# Side-chain swaps in an antibody Fv modelled against a DUF951 protein

The target was a DUF951 domain-containing protein from Chloroflexota, possibly represented by a single domain. Its site comprised several strands and adjoining loops rich in glycine and cysteine.

Target sequence: MSQESTPQEPSVQPGDLVTLRKPHPCGSRQWVVSRIGADIGLTCTGCGRTVLLPRHEFRGKVQHITRRPEG

Starting Fv: VH: EVKLQESGPGLVAPSQSLSITCTVSGFSLTDFLINWVRQPPGKGLEWLGMIAGNVYTSYNSALKSRLSISKDNSKSQVFLKMNSLQTDDTARYYCARISYGDEKGDGAYWGQGTSVTVSS VL: DIELTQSPASLAVSLGQRATISCRASKSLTSNGKDQLFWYQQKPGQPPKLLIYLASNRASGVPDRFWGSGSGTDFTLNIHPVEEEDAATYYCQHKGDDSSTFGAGTKLEIK

The predicted pose of the binder on its target:
Amino acid sequence: MSQESTPQEPSVQPGDLVTLRKPHPCGSRQWVVSRIGADIGLTCTGCGRTVLLPRHEFRGKVQHITRRPEG
Amino acid sequence: EVKLQESGPGLVAPSQSLSITCTVSGFSLTDFLINWVRQPPGKGLEWLGMIAGNVYTSYNSALKSRLSISKDNSKSQVFLKMNSLQTDDTARYYCARISYGDEKGDGAYWGQGTSVTVSS
Amino acid sequence: DIELTQSPASLAVSLGQRATISCRASKSLTSNGKDQLFWYQQKPGQPPKLLIYLASNRASGVPDRFWGSGSGTDFTLNIHPVEEEDAATYYCQHKGDDSSTFGAGTKLEIK
Repeated sequence: MSQESTPQEPSVQPGDLVTLRKPHPCGSRQWVVSRIGADIGLTCTGCGRTVLLPRHEFRGKVQHITRRPEG
Repeated sequence: EVKLQESGPGLVAPSQSLSITCTVSGFSLTDFLINWVRQPPGKGLEWLGMIAGNVYTSYNSALKSRLSISKDNSKSQVFLKMNSLQTDDTARYYCARISYGDEKGDGAYWGQGTSVTVSS
Repeated sequence: DIELTQSPASLAVSLGQRATISCRASKSLTSNGKDQLFWYQQKPGQPPKLLIYLASNRASGVPDRFWGSGSGTDFTLNIHPVEEEDAATYYCQHKGDDSSTFGAGTKLEIK
């Protein structure tokens, strides 16, 4: 009997493009992952602001992730 | 203290390539996007492009085929390359960190720019 | 691509009077309820300085005598009262997620 499966956390790495469900106060929903760790660092492509989201908040807010080739 | 400083070749011959380095300090390059802007002598500002994250770039559509922006986070450097230079590419080239809002650390920070002359 | 048309190209204003600078966009700059229009001041020999973001918000350290207004496609920068140090060229800029453009600039002189 398998355990109830949880969706895997979205796999992100620095440089990935993320669309969040709700727009930032600047009017953009598009972000670039700037770093990963205990929190996810995001830089808004509209206004350039960087925020840190706890991973659980990131999971709740993310709408789409566009994978990018490394380097 | 946030600082950006451009370094380039000064004089370049037509048809050659331009490489400019933007060296930053006072902030982590991994956490901010960097814009490139140029200004021909006596003329207005022209946005060239930007880089965020490791490889996310966007470019001025009129110049896109000739531009490449990259960075090395470990050296705190951002690079602008432009190919096939012509005399009308003569300008002062700036890098800038621009984030706006009312949060700590928001602001527009520009380098002093580096002058590039394209001449035979 | 979005084009920005600034007017006038230059103006001369007496100390204490109002300067009004227009920026018109080829299409709406509104994104999710926010106008993506910015104003910069540039004095000779200096890099540009951000004055106004999102059409009407003053950047840190910008005095109240500068204010922006407008929405959609028509925007203005107002300076009142004009002071000696306001002699400069002013640029509007649009910045989207993947593109940006500047207006051609408006030179303000103090007469």

All structures and binding effects described here were computed, and only experiments could confirm them. H: and L: mark heavy- and light-chain residues, and unprefixed residues belong to the target. Numbering is sequential along each chain. Each step modified the working design, the best obtained up to that point.

## Step 1: H:G53L + H:G101S

H:Gly53 in CDR-H2 grazed Gly15, Val32 and Val33, while H:Gly101 in CDR-H3 had no persistent contact. Predicted binding was reduced, and both glycines stayed. H:Leu53 rested against Val32 and Ser34, and H:Ser101 brushed His24 and Pro25. Despite this added contact, one or both loops may have needed glycine's flexibility.

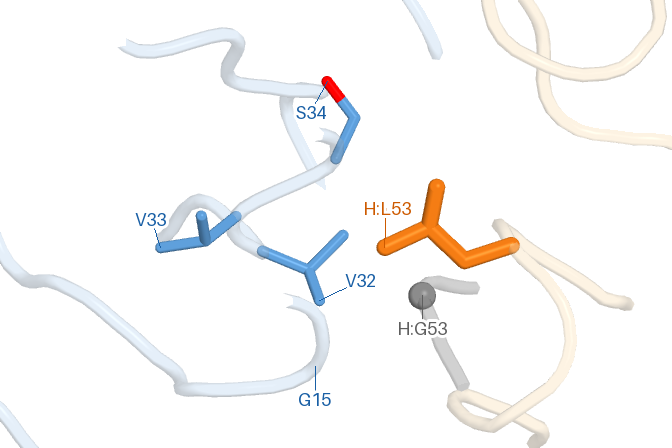
H:G53L, with the old residue in gray, the new in orange, and target residues Gly15, Val32, Val33 and Ser34 in blue. Only one of the repeated predictions is pictured each time, with dashes for its possible hydrogen bonds; the text follows the consensus of the predictions, so the two can differ.

## Step 2: H:D31G + L:Q36R

H:Asp31 in CDR-H1 formed a salt bridge with Arg35 and a backbone hydrogen bond to Thr50. L:Gln36 in CDR-L1 hydrogen-bonded to the Cys26 backbone. The pair improved predicted binding and entered the working design.

The H:Gly31 backbone bonded to Thr43, H:Phe32 gained packing against Thr50, and H:Leu33 reached Thr45. L:Arg36 bonded to the backbones of both Cys26 and Gly46. Arginine's length and multiple donors probably suited bridging two loops, although neither swap was tested alone.

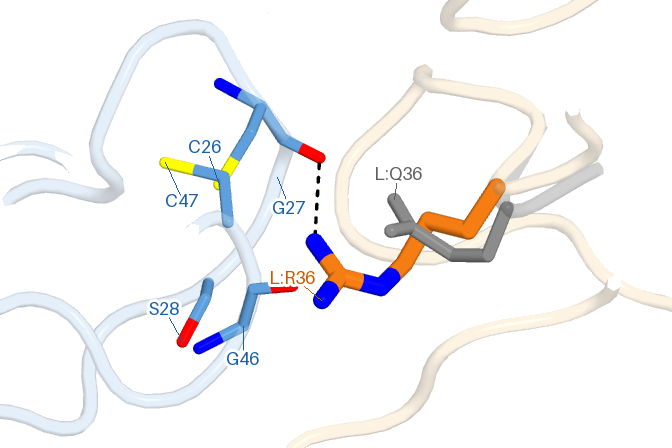
L:Q36R beside Cys26, Gly27 and Gly46.

## Step 3: H:A52V + H:N54D

In CDR-H2, H:Ala52 lay against Val32 and H:Asn54 against Pro14. Predicted binding was improved, and both swaps were kept. H:Val52 covered Val32 and Thr43, while H:Asp54 only skimmed Ser34. L:Asp97 gained a backbone hydrogen bond to Thr45, and H:Tyr56 lost its bond to Gln30. Fuller packing against the strands was one plausible contribution.

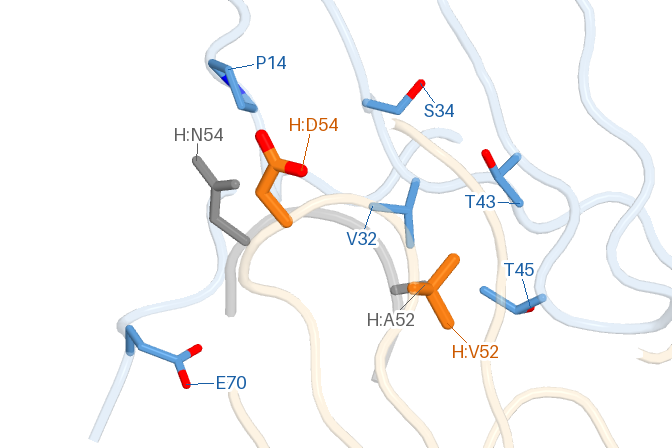
H:A52V + H:N54D near Pro14, Val32, Ser34 and Thr43.

## Step 4: H:L33V + L:R36M

H:Leu33 in CDR-H1 contacted Thr45 and Gly48, and L:Arg36 bridged Cys26 and Gly46. These swaps were expected to hurt considerably and were discarded. The shorter H:Val33 retained only Gly48, and L:Met36, whose side chain cannot donate hydrogen bonds, scarcely reached Cys26. Either loss could have mattered.

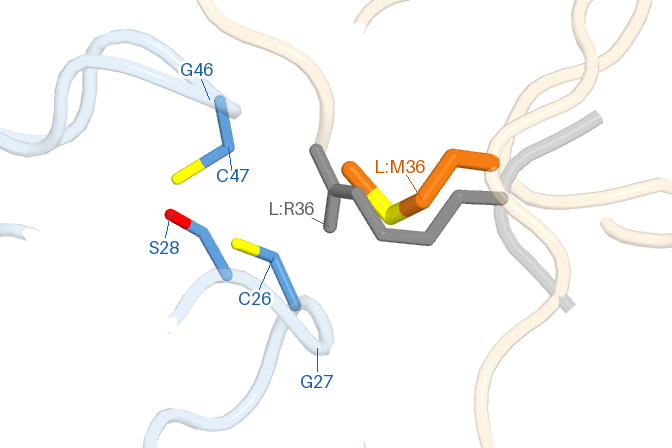
L:R36M beside Cys26, Gly27 and Gly46.

## Step 5: L:R36W

L:Arg36, with its bonds to Cys26 and Gly46, was replaced alone. Predicted binding was sharply reduced, so arginine remained. L:Trp36 spread over Cys26, Gly27, Ser28 and Gly46 but made neither bond, and L:Ser31 lost its bond to Gly27. Aromatic bulk apparently could not substitute for well-placed donors on this exposed backbone.

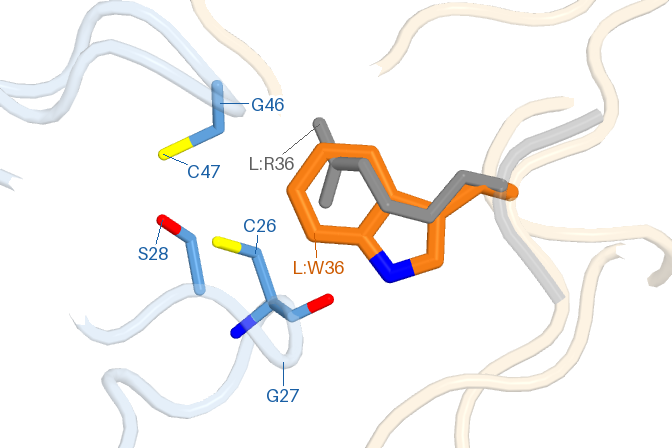
L:R36W with Cys26, Gly27, Ser28 and Gly46.

## Step 6: H:D54R + L:N32D

H:Asp54 skimmed Ser34, while L:Asn32 in CDR-L1 touched Pro23 and hydrogen-bonded to the Gly27 backbone. The combination reduced predicted binding and was dropped. H:Arg54 met Pro14. L:Asp32 gained a salt bridge with Arg29 but lost the Gly27 bond, suggesting that the amide donor may have been worth more than the charge pair.

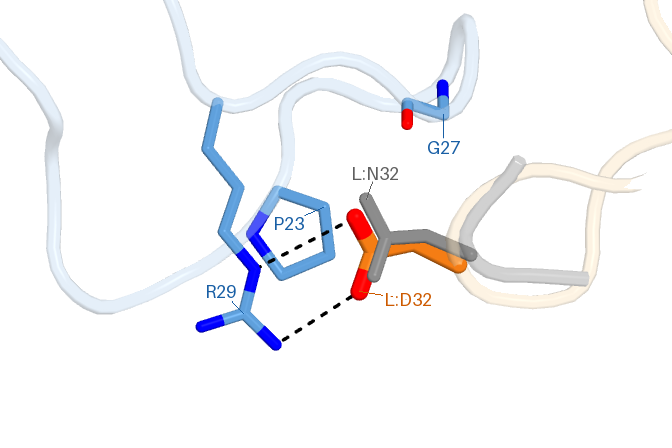
L:N32D with Pro23, Gly27 and Arg29.

## Step 7: H:E103D

H:Glu103 in CDR-H3 lay against Arg49 in a salt bridge. Predicted binding was essentially unchanged, and glutamate was retained. The shorter H:Asp103 made no lasting contact. The bridge seemed dispensable, perhaps because H:Asp106 also paired with Arg49.

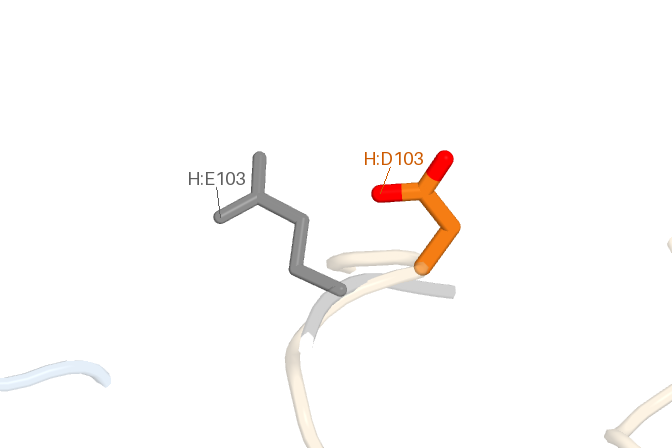
H:E103D, with the old binder overlaid on the new pose and no target residue near enough to draw.

## Step 8: L:D97H

L:Asp97 in CDR-L3 touched Gln30 and hydrogen-bonded to Ser28, Thr45 and the Gly46 backbone. Histidine was expected to hurt and was not adopted. It kept only the Gln30 packing and the backbone bond to Thr45, while neighbouring L:Asp98 lost its bond to Gln30. The compact carboxylate probably fitted this polar cluster better than a ring.

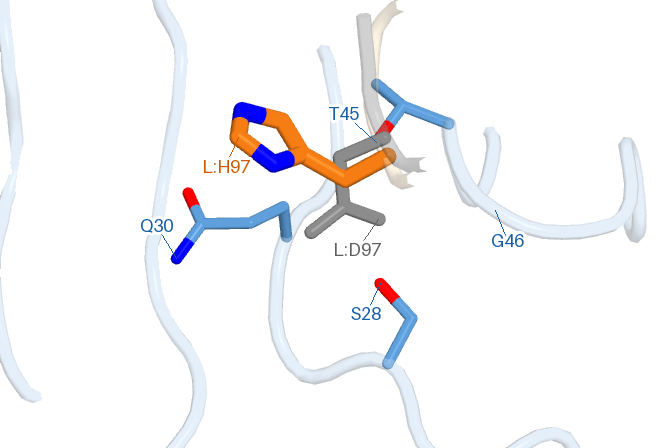
L:D97H among Ser28, Gln30, Thr45 and Gly46.

## Step 9: H:Y56T + H:Y100I

H:Tyr56 in CDR-H2 covered Leu17 and Val32, and H:Tyr100 in CDR-H3 rested on Cys47. With predicted binding greatly reduced, both tyrosines stayed. H:Thr56 reached only Val32, while H:Ile100 still contacted Cys47 and added a main-chain hydrogen bond with it. The smaller, branched side chains likely failed to replace one or both aromatic surfaces.

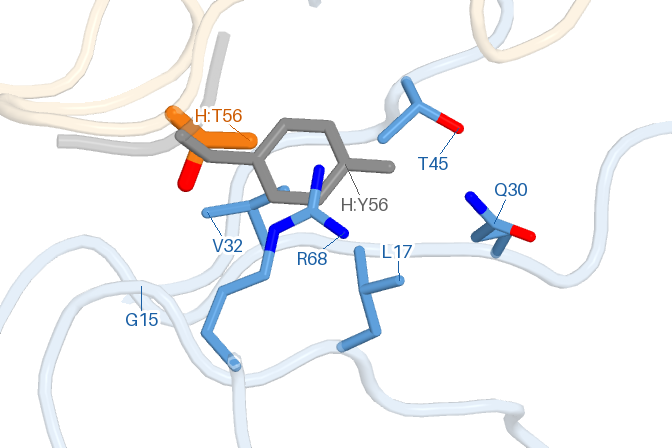
H:Y56T near Leu17, Gln30 and Val32.

## Step 10: H:D54W + L:S31R

H:Asp54 lightly touched Ser34, and L:Ser31 in CDR-L1 hydrogen-bonded to the Gly27 backbone. Predicted binding was strongly reduced, and the pair was set aside. H:Trp54 leaned on Pro14, while L:Arg31 merely brushed Gly27. Losing serine's short-range bond, or accommodating two large residues, may have been responsible.

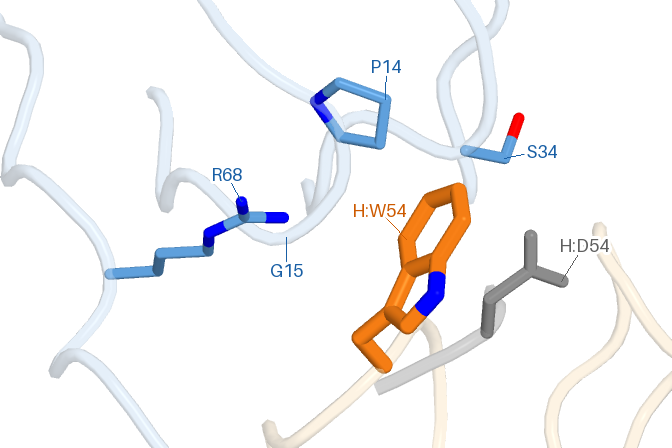
H:D54W near Pro14, Gly15, Ser34 and Arg68.

## Step 11: H:G31A + L:D98K

The H:Gly31 backbone bonded to Thr43, and L:Asp98 in CDR-L3 bonded to Gln30. The swaps were expected to hurt, and neither was kept. H:Ala31 preserved its bond and added contact with Thr50, whereas L:Lys98 disengaged from the target. Removing an acceptor for Gln30 was the more evident possible cost.

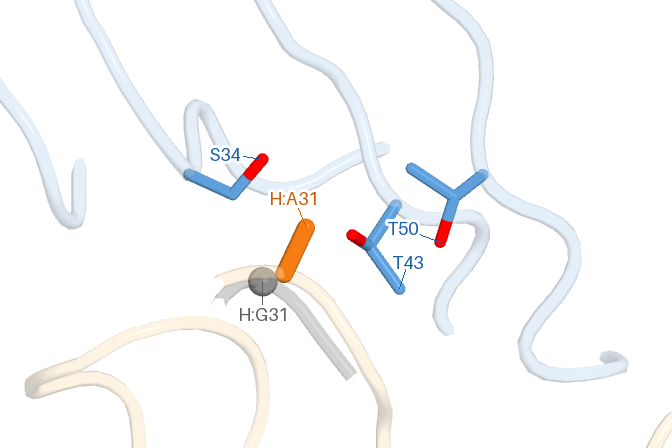
H:G31A with Ser34, Thr43 and Thr50.

## Step 12: H:Y100N

H:Tyr100, lying against Cys47, was changed alone. Asparagine greatly reduced predicted binding and was rejected. H:Asn100 hydrogen-bonded to the Gly46 backbone, but L:Arg36 lost its hold on Gly46 and H:Gly31 its bond to Thr43. The amide may have competed with arginine while sacrificing hydrophobic packing.

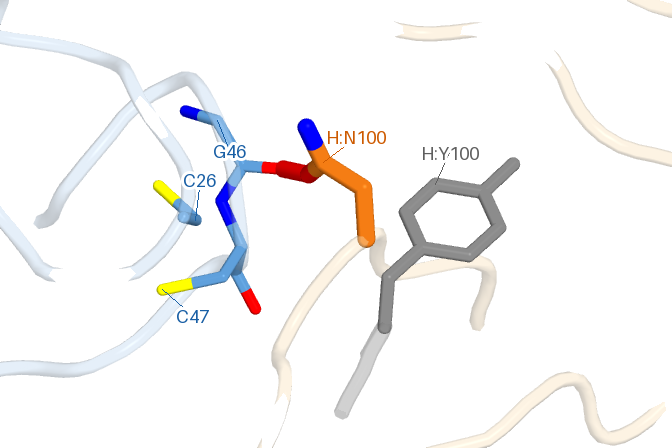
H:Y100N near Cys26, Gly46 and Cys47, with the old binder overlaid on the new pose.

## Step 13: H:S99L

H:Ser99 in CDR-H3 made only glancing contact with Cys47, Gly48 and Arg49. Predicted binding was improved, and leucine joined the working design. H:Leu99 settled against Gly48, whose lack of a side chain probably left room for a larger nonpolar group. This apparently outweighed lost packing between H:Glu103 and Arg49 and between L:Leu54 and Cys26.

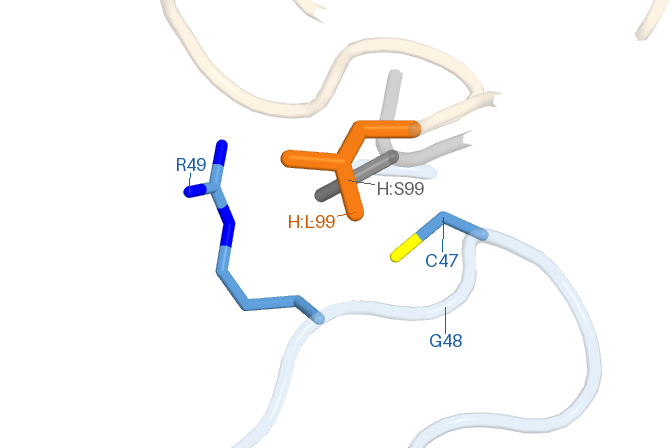
H:S99L beside Cys47, Gly48 and Arg49.

## Step 14: H:V55L + L:A59D

H:Val55 in CDR-H2 grazed Pro14 and Gly15, while L:Ala59 in CDR-L2 had no stable contact. The pair was expected to help and was carried forward. H:Leu55 packed against Pro14, Gly15 and Arg68. H:Val52 also reached Thr45, and H:Tyr100 gained Cys26 packing and a backbone bond to Arg49. Leucine's longer reach seemed the likelier cause because L:Asp59 stayed off the interface, but the swaps were not separated.

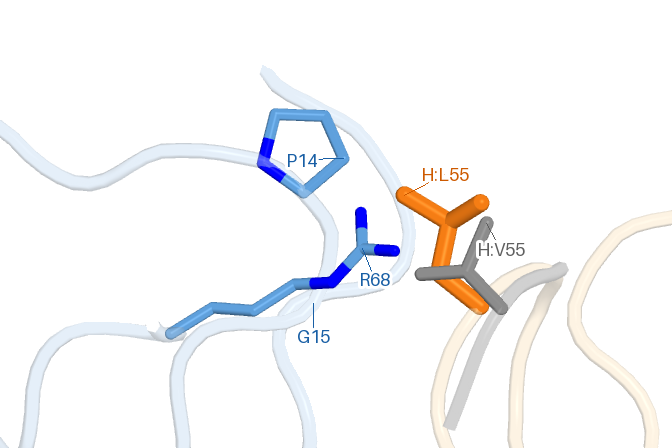
H:V55L with Pro14, Gly15 and Arg68.

## Step 15: H:D54H + H:Y100D

H:Asp54 skimmed Ser34, and H:Tyr100 engaged Cys26, Cys47 and Arg49. Predicted binding was severely reduced, leaving the working design as it was. H:His54 met Pro14, while H:Leu55 lost Pro14 and Gly15. H:Asp100 hardly reached Cys47. Competition for Pro14 and a charge poorly suited to the cysteines could both have contributed.

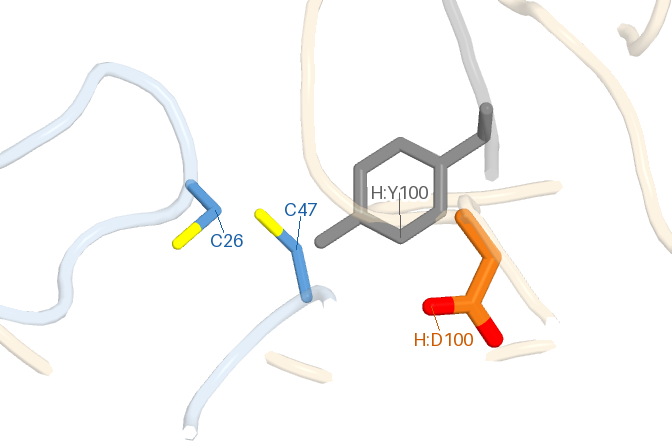
H:Y100D beside Cys26 and Cys47.

## Step 16: H:Y56D + L:K95T

H:Tyr56 covered Leu17 and Val32, and L:Lys95 in CDR-L3 hydrogen-bonded to the Thr45 backbone. The swaps were expected to hurt substantially and were discarded. The variant could not be reliably placed on the target, so its contacts offered no explanation. A charge facing hydrophobic residues and a shortened donor were possible liabilities.

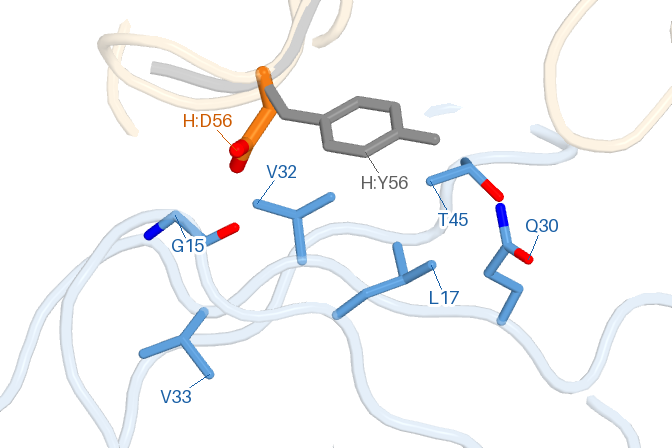
H:Y56D near Leu17, Val32 and Thr45, with the variant overlaid on the earlier design's pose.

## Final design

The best design was that of step 14, carrying H:D31G + H:A52V + H:N54D + H:V55L + H:S99L + L:Q36R + L:A59D. Its predicted binding was greatly improved over the start, and its interface was modelled with confidence.

Final Fv: VH: EVKLQESGPGLVAPSQSLSITCTVSGFSLTGFLINWVRQPPGKGLEWLGMIVGDLYTSYNSALKSRLSISKDNSKSQVFLKMNSLQTDDTARYYCARILYGDEKGDGAYWGQGTSVTVSS VL: DIELTQSPASLAVSLGQRATISCRASKSLTSNGKDRLFWYQQKPGQPPKLLIYLASNRDSGVPDRFWGSGSGTDFTLNIHPVEEEDAATYYCQHKGDDSSTFGAGTKLEIK

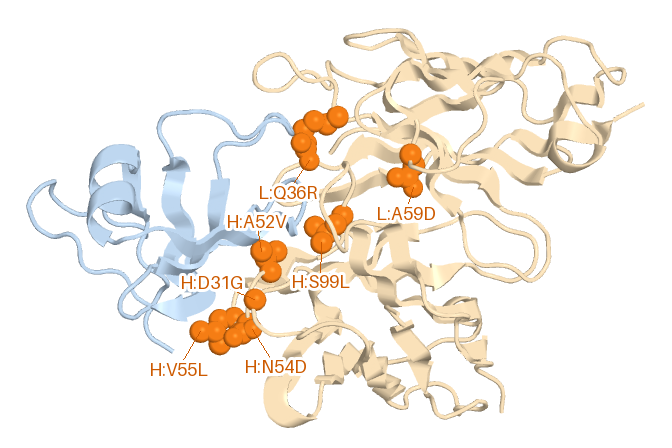
The final complex, with the target in pale blue, the binder in pale orange and side chains differing from the start as orange spheres.

## What the predictions favored

On the heavy chain, the predictions favored nonpolar coverage: H:Val52 over Val32 and Thr43, H:Leu55 beside Pro14, and H:Leu33 and H:Leu99 against Gly48. They preferred aromatic rings at H:Tyr56, over Leu17 and Val32, and at H:Tyr100, over Cys26 and Cys47. Small residues were preferred at H:31 and H:53. Among these positions, only H:99 and H:100 were tested singly.

On the light chain, they favored hydrogen-bonding side chains, most clearly L:Arg36 bridging the Cys26 and Gly46 backbones and L:Asp97 engaging Ser28 and Thr45. Paired swaps also supported keeping the donors L:Ser31, L:Asn32 and L:Lys95 and the acceptor L:Asp98.

The predictions disfavored shrinking either tyrosine, placing hydrophobic residues at L:36 and, in paired swaps only, enlarging H:Asp54. Salt bridges appeared less important than close packing and hydrogen bonds to the target's exposed loop backbone.